# Designing a minibinder against a bacterial SCP2 domain-containing protein

The target was a bacterial SCP2 domain-containing protein.

Target sequence: MVTYYGKSWLEACRKNLNESAEHLKKAAKLNGKFMFRVWDGPDGKDRVAVWDFASGKCTSVTFEAKPAPWKELRESPYDDSFVTRFSCPFNMMARLNRGEMSPLKALASPEYKVEGKKTQLFKMMPGLNSWNEHNAKVACDYAFSKTDDDGTAV

Starting minibinder: MSEAEKEASRKLISHFKAGKDAGMSLSELIEKLRNSPDFKSMSEDTFKALILLNIDEAIRIFQ

In silico complex, binder last:
């Protein structure tokens, strides 16, 4: 079973989105690059992923993990080449993905940060919701029961 | 943005200020506002988008 917000899970999500006619229809206005910074994973690492969309199709997703706290990533300024940058502790991201926490409650939390072009996000909301719903259907291990040889859950 | 979306944002910001003055947390206020007369007819997607659009100002008010 792949690890939540690990490399294999990210690629499985990308495939699932791109194979879904329902998603591609709902997400026709979903375009651009989105960065997620995910803090304090159960393996002691911070994660970053960049999702790139063209009319709802995820054209690439990248992954990198480094020991927490990954200072350079945590202190990096928002880069406006991204539509949005989201930043969140791993445990909160996992609760959101399991449906155990409301997105509205997360938005009100000081630990959940949304930076970028929020007017564009307003127009993309059906695509963002479809993206989240499809990701939530991809089976994954939240407890990091398995790691690779270097101790990184992927 | 439409004029209706701008007016909804102004109304939302007014509620944030009043809720802060009444000692409510931002999370409690957002949950209460969802079903309030000003917003209950709004779809979930539209309400989420309205909150997202105004979240930076909400955080400033509640600091």
């Amino acid at each position: 079973m792949v690890t939540y917000y690990g490399k294999s899970w990210l690629e499985a999500c990308r495939k699932n989105l791109n194979e879904s006619a329902e998603h591609l229809k709902k997400a026709a206005k979903l375009n651009g690059k989105f960065m997620f910074r995910v803090w304090d994973g159960p393996d002691g690492k911070d994660r970053v992923a960049v999702w790139d969309f063209a009319s709802g199709k995820c054209t690439s997703v990248t992954f990198e993990a480094k020991p927490a706290p990954w200072k350079e990533l945590r202190e990096s300024p928002y880069d406006d080449s991204f539509v949005t940058r989201f930043s969140c502790p791993f445990n909160m991201m996992a609760r959101l993905n399991r449906g155990e926490m409301s997105p509205l409650k997360a938005l009100a939390s000081p630990e959940y940060k949304v930076e970028g072009k929020k007017t564009q996000l307003f127009k993309m909301m059906p695509g963002l919701n479809s993206w989240n719903e499809h990701n939530a259907k991809v089976a994954c291990d939240y407890a990091f029961s398995k790691t690779d040889d270097d101790g990184t859950a992927v | 943005m439409s004029e209706a979306e701008k007016e909804a944002s102004r109304k939302l910001i007014s509620h944030f200020k009043a809720g802060k003055d009444a000692g409510m947390s931002l999370s409690e206020l957002i949950e209460k506002l969802r079903n309030s007369p000003d917003f209950k007819s709004m779809s979930e997607d539209t309400f989420k988008a309205l909150i997202l659009l105004n979240i930076d100002e909400a955080i400033r008010i509640f600091q």

All structures here, like every gain, loss and neutral result, were computed rather than measured.

## Along the binder's third helix

Round 1 made the substitution T46Y in the binder's third helix, and predicted affinity stayed about level. Thr46 had only grazed the target's Phe122, whereas tyrosine rested against it, and the binder's Asp45 picked up a contact with target Pro126. The extra contact brought no clear benefit, so the starting design remained the reference, the best design so far and the base for the next substitution.

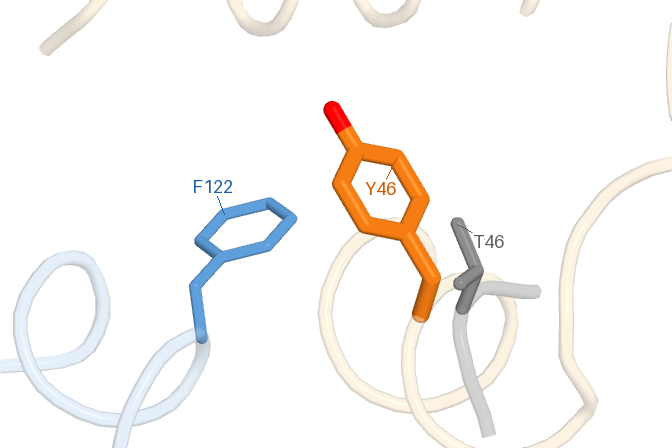
T46Y beside target Phe122, with the old side chain in gray, the new one in orange and the target's residues in blue. Throughout, dashed lines are the polar contacts of just the one model drawn; only those that persist from model to model count as bonds in the text.

In round 2, D56R, farther along the same helix, left the design less likely to bind, by the model. Asp56 had formed a salt bridge with the target's Lys118, while the arginine could not be placed reliably. Reversing the charge probably turned an attraction into a repulsion, and the aspartate stayed.

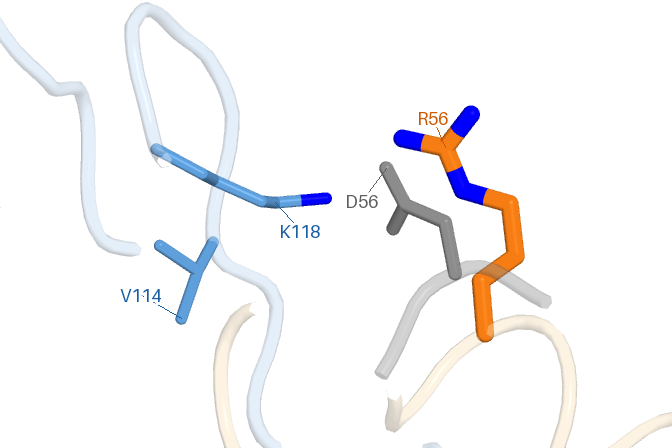
D56R with target residues Val114 and Lys118.

Round 3 introduced I59K near the end of the third helix, and predicted affinity increased sharply. Ile59 had made no consistent contact with the target. Lysine lay against the target's Ala108 and hydrogen-bonded to the backbone of its Leu107, Ser109 and Tyr112, where a helix gives way to a loop.

Backbone carbonyls at the end of a helix often lack partners, and lysine's charged tip can donate hydrogen bonds to several at once, which plausibly explains the gain. This design became the reference.

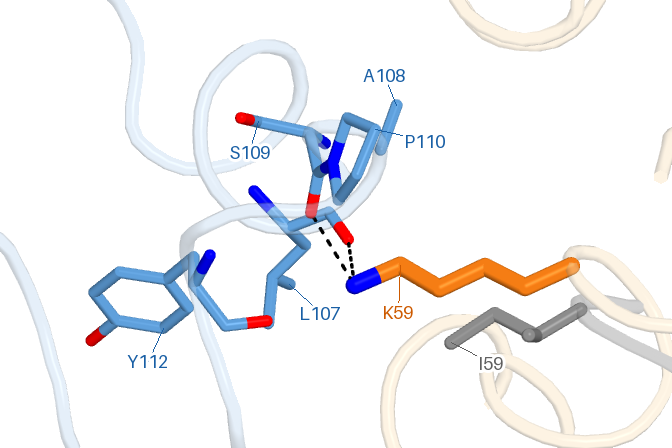
I59K with target residues Leu107, Ala108, Ser109, Pro110 and Tyr112.

Round 4 changed that position again with K59M, which was inferior by the score. Methionine kept the contact with target Ala108 but lost the backbone hydrogen bonds, and added packing by the binder's Ala49, Ile51 and Ile55 did not compensate. Because methionine is also long and flexible, the result suggested that lysine's amino group mattered as well as its reach.

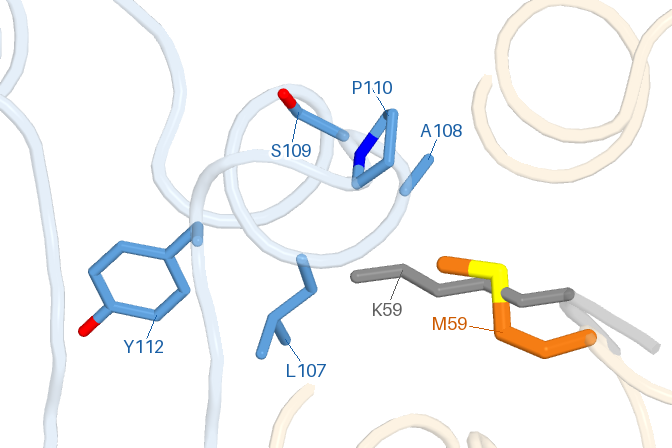
K59M beside target residues Leu107 to Pro110 and Tyr112.

## Around the target's Leu107 and Ala108

With L26Y, in the binder's second helix, round 5 produced a design far less likely to bind, by the model. Leu26 had sat against the target's Ala108. Tyrosine preserved that contact and added a hydrogen bond to the backbone of target Leu104, so the contacts alone did not explain the loss. The ring may have been too bulky for the two proteins to sit comfortably together.

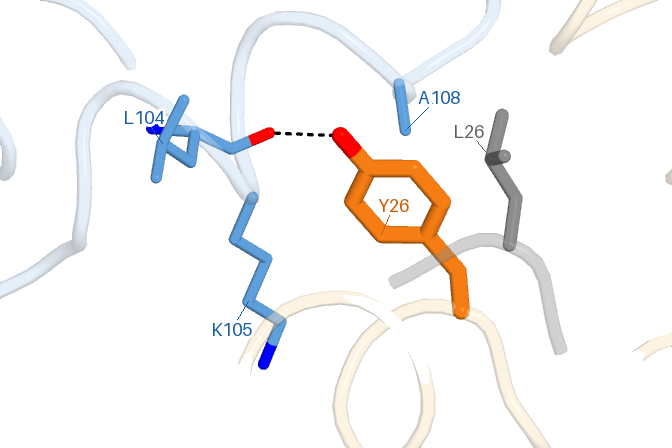
L26Y with target residues Leu104, Lys105 and Ala108.

Round 6 tried I55F in the third helix, and predicted affinity decreased steeply. Ile55 had leaned on the target's Leu107, but the phenylalanine had no well-defined placement. A rigid aromatic ring may fit poorly in a space that accommodates the more compact isoleucine.

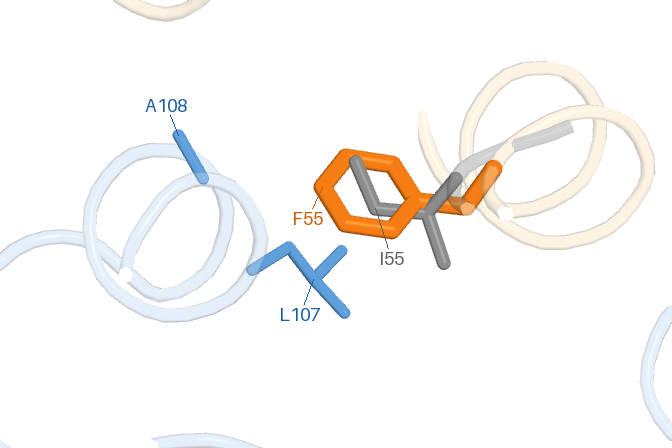
I55F next to target Leu107 and Ala108.

K59P, in round 7, was far inferior by the score. Proline kept neither lysine's hydrogen bonds nor its contact with target Ala108. Other contacts shifted too, with the binder's Ile51 leaving target Leu104 and the binder's Lys48 meeting target Pro103. Proline cannot donate a hydrogen bond, and it may also have distorted the end of the helix.

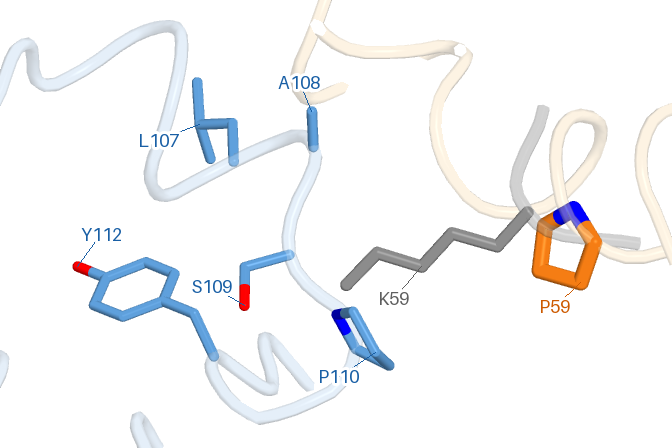
K59P with target residues Leu107, Ala108, Ser109 and Tyr112.

## The flanks of the interface

Round 8 made D45N, early in the third helix, and the model rated the design about as likely to bind as the reference. Both aspartate and asparagine touched the target's Met125 and hydrogen-bonded to its Asn129. The negative charge therefore seemed dispensable here, since a neutral amide could do the same job. With no clear gain, Asp45 was retained.

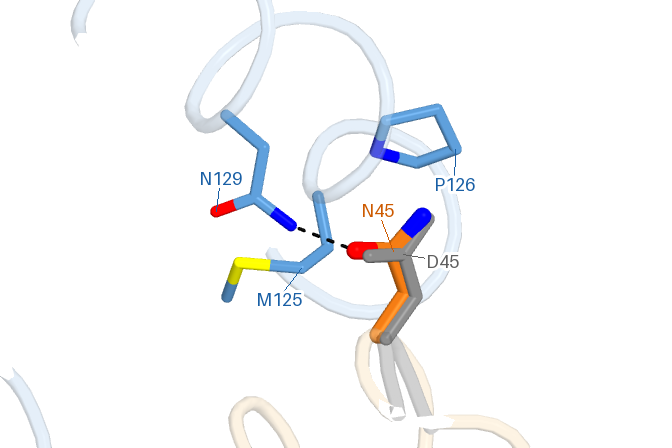
D45N with target residues Met125, Pro126 and Asn129.

In round 9, K59T caused a large decrease in predicted affinity. Threonine made no lasting contact where lysine had bonded to the target's backbone. The binder's Ala49 and Ile51 gained some packing, while its Leu50 lost touch with target Phe122. Threonine can donate a hydrogen bond, but it was probably too short to deliver one here.

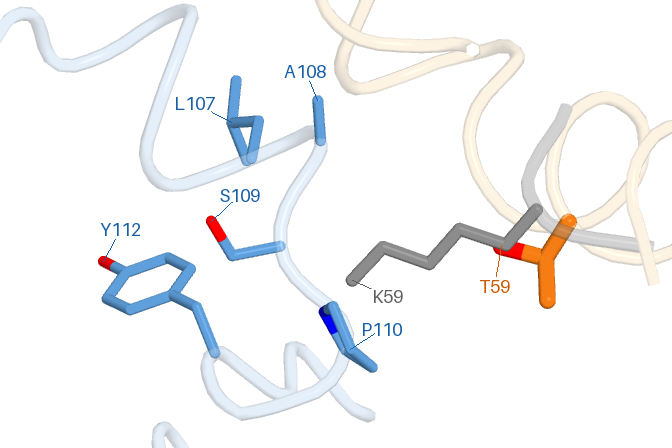
K59T alongside target residues Leu107 to Pro110 and Tyr112.

Round 10 brought L26T to the second helix, and by the score it was far inferior. Where leucine had rested against the target's Ala108, the smaller, more polar threonine hardly reached it. Taken with the tyrosine result, this suggested that the position needed a nonpolar side chain of about leucine's size. The reference still carried only I59K.

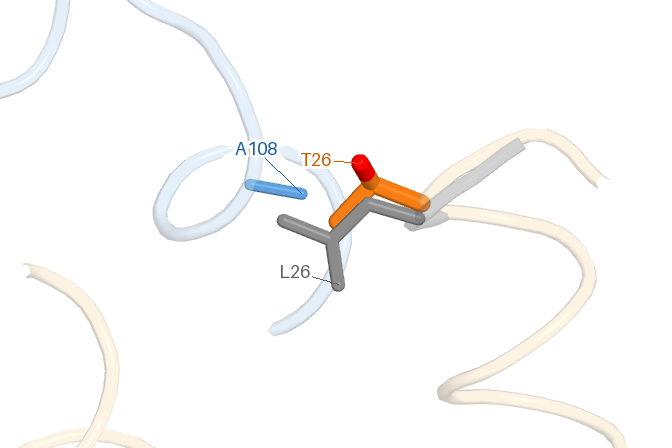
L26T opposite target Ala108.

## The hydrophobic middle

Round 11 made L52I in the middle of the third helix, and the design was more likely to bind, by the model. Leucine had contacted the target's Leu107, Val114 and Leu121, and isoleucine kept both leucines while trading Val114 for Lys118. Elsewhere, the binder's Met1 replaced its Leu53 against target Thr119, and the binder's Thr46 settled onto target Phe122.

These two side chains have the same size but branch at different points, so the gain may have come from a better match of shapes. The design carrying both I59K and L52I became the reference.

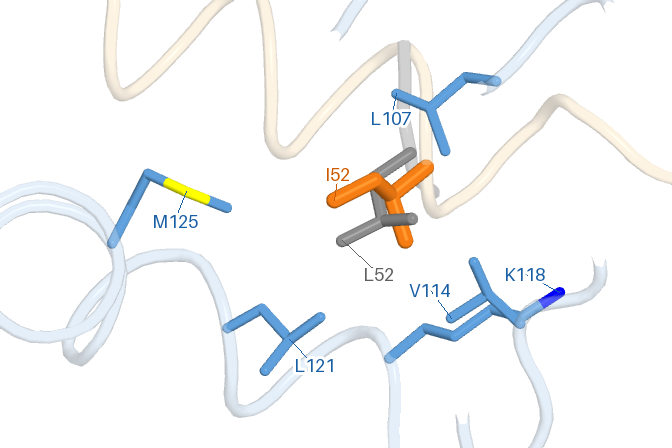
L52I among target residues Leu107, Val114, Lys118, Leu121 and Met125.

Next door, I51V left predicted affinity essentially unchanged in round 12. Ile51 had touched both Leu104 and Leu107 on the target, and the shorter valine reached only Leu104. The lost contact may have mattered little because the binder's Ile52 and Ile55 also covered Leu107. The substitution was not carried forward.

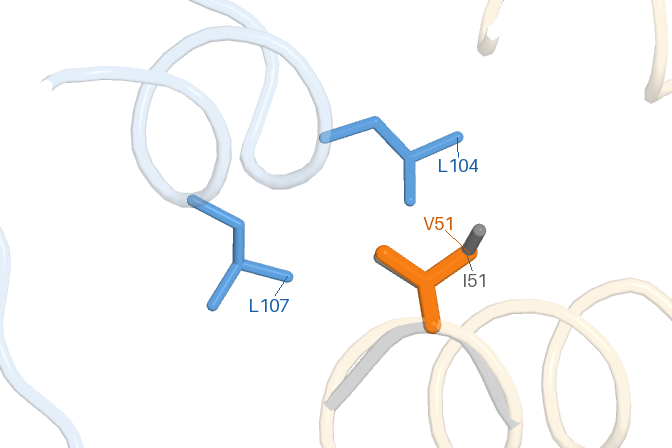
I51V with target Leu104 and Leu107.

Round 13 tested F47Y, also in the third helix, and the score put it on a par with the reference. Either ring lay against the target's Leu104, and the binder's Leu53 regained its contact with target Thr119. The added hydroxyl formed no hydrogen bond to the target, so the shared ring was probably the useful part. Phe47 stayed.

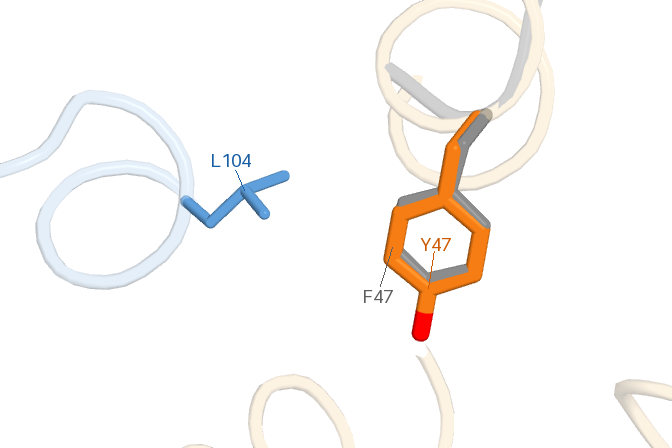
F47Y beside target Leu104.

## Across the target's helices and the stretch between them

After S27A, in round 14, the design was about as likely to bind as before, by the model. Ser27, in the binder's second helix, had only brushed the target's Lys105 and Ala108, and alanine brushed Ala108 alone. The serine hydroxyl apparently contributed little, and the reference was unchanged.

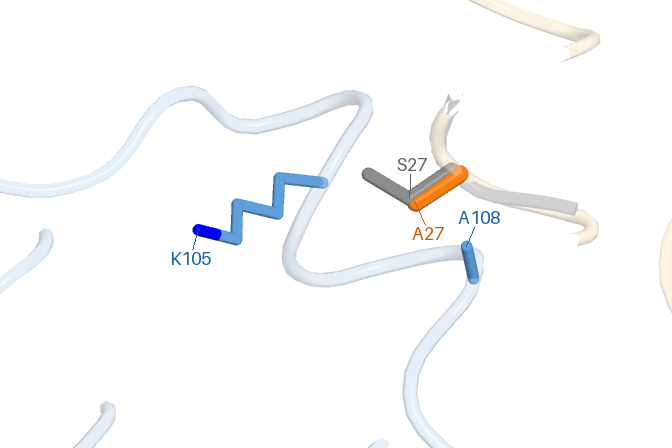
S27A with target Lys105 and Ala108.

Round 15 placed I55Y in the third helix, and predicted affinity decreased. Tyrosine kept isoleucine's contact with target Leu107, reached the target's Val114 and Lys118, and hydrogen-bonded to the backbone of its Tyr112 and Val114. Farther away, the binder's Lys48 and Ala49 gained packing, but its Met1 lost target Thr119 and its Asp45 lost target Met125 and Pro126.

Making room for the ring may have shifted the binder, with the hydrogen bonds perhaps softening the penalty seen for phenylalanine. Ile55 was kept.

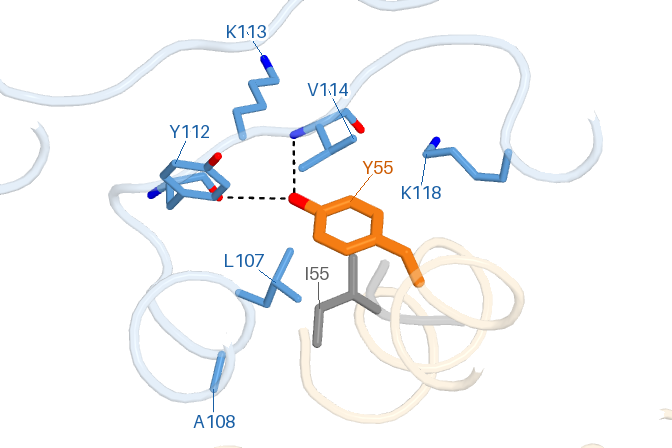
I55Y with target residues Leu107, Ala108, Tyr112, Lys113, Val114 and Lys118.

In round 16, A49V was neither clearly superior nor inferior by the score. Ala49, in the third helix, had touched the target's Phe122, and valine extended this to the target's Leu121 and Met125. The binder's Leu53 gained target Thr119, while its Asp45 lost target Pro126. There seemed to be room for a slightly larger side chain but no reward for it, so alanine remained.

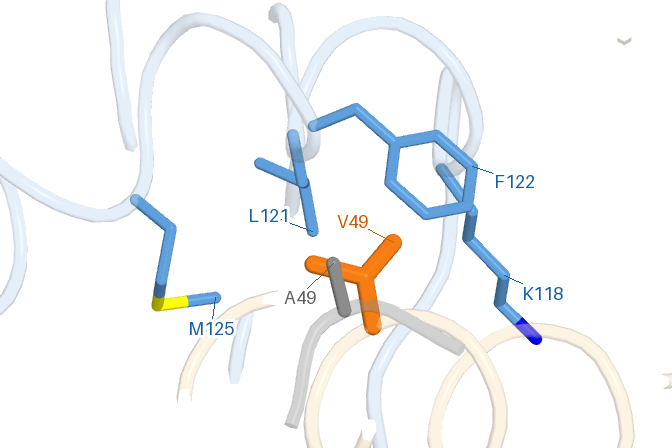
A49V with target residues Lys118, Leu121, Phe122 and Met125.

## The interface as a whole

The best design was the reference from round 11, carrying L52I and I59K. By the model it was far more likely to bind than the starting design, and its interface was predicted with confidence.

Final minibinder: MSEAEKEASRKLISHFKAGKDAGMSLSELIEKLRNSPDFKSMSEDTFKALIILNIDEAKRIFQ

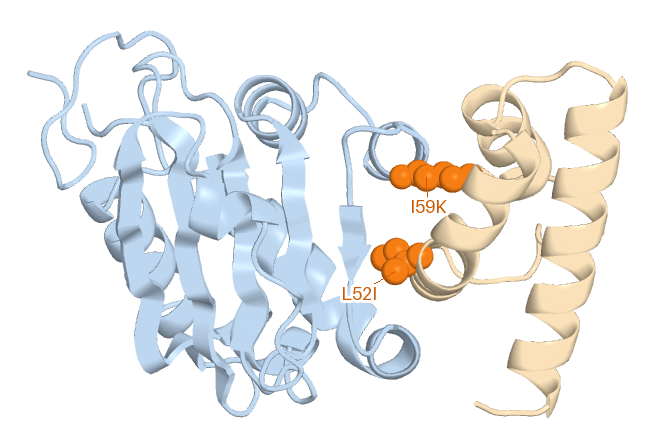
The final complex, with the target in pale blue, the binder in pale orange and the side chains changed by L52I and I59K as orange spheres.

The predictions favored a nonpolar helical face against the target's Leu104, Leu107, Leu121 and Phe122, supported by two charged binder residues. Lys59 supplied a long hydrogen-bond donor to the target backbone at Leu107, Ser109 and Tyr112, and Asp56 set a negative charge against target Lys118. Packing appeared to call for medium-sized aliphatic side chains, with leucine preferred at binder position 26 and isoleucine at 52 and 55. Binder positions 27, 45, 46, 47, 49 and 51 each tolerated the one alternative tried.

The changes to avoid, by these predictions, were replacing the binder's Lys59, reversing the charge at 56, putting a small polar residue at 26, and placing aromatic rings at 26 or 55, even when those rings added hydrogen bonds to the target.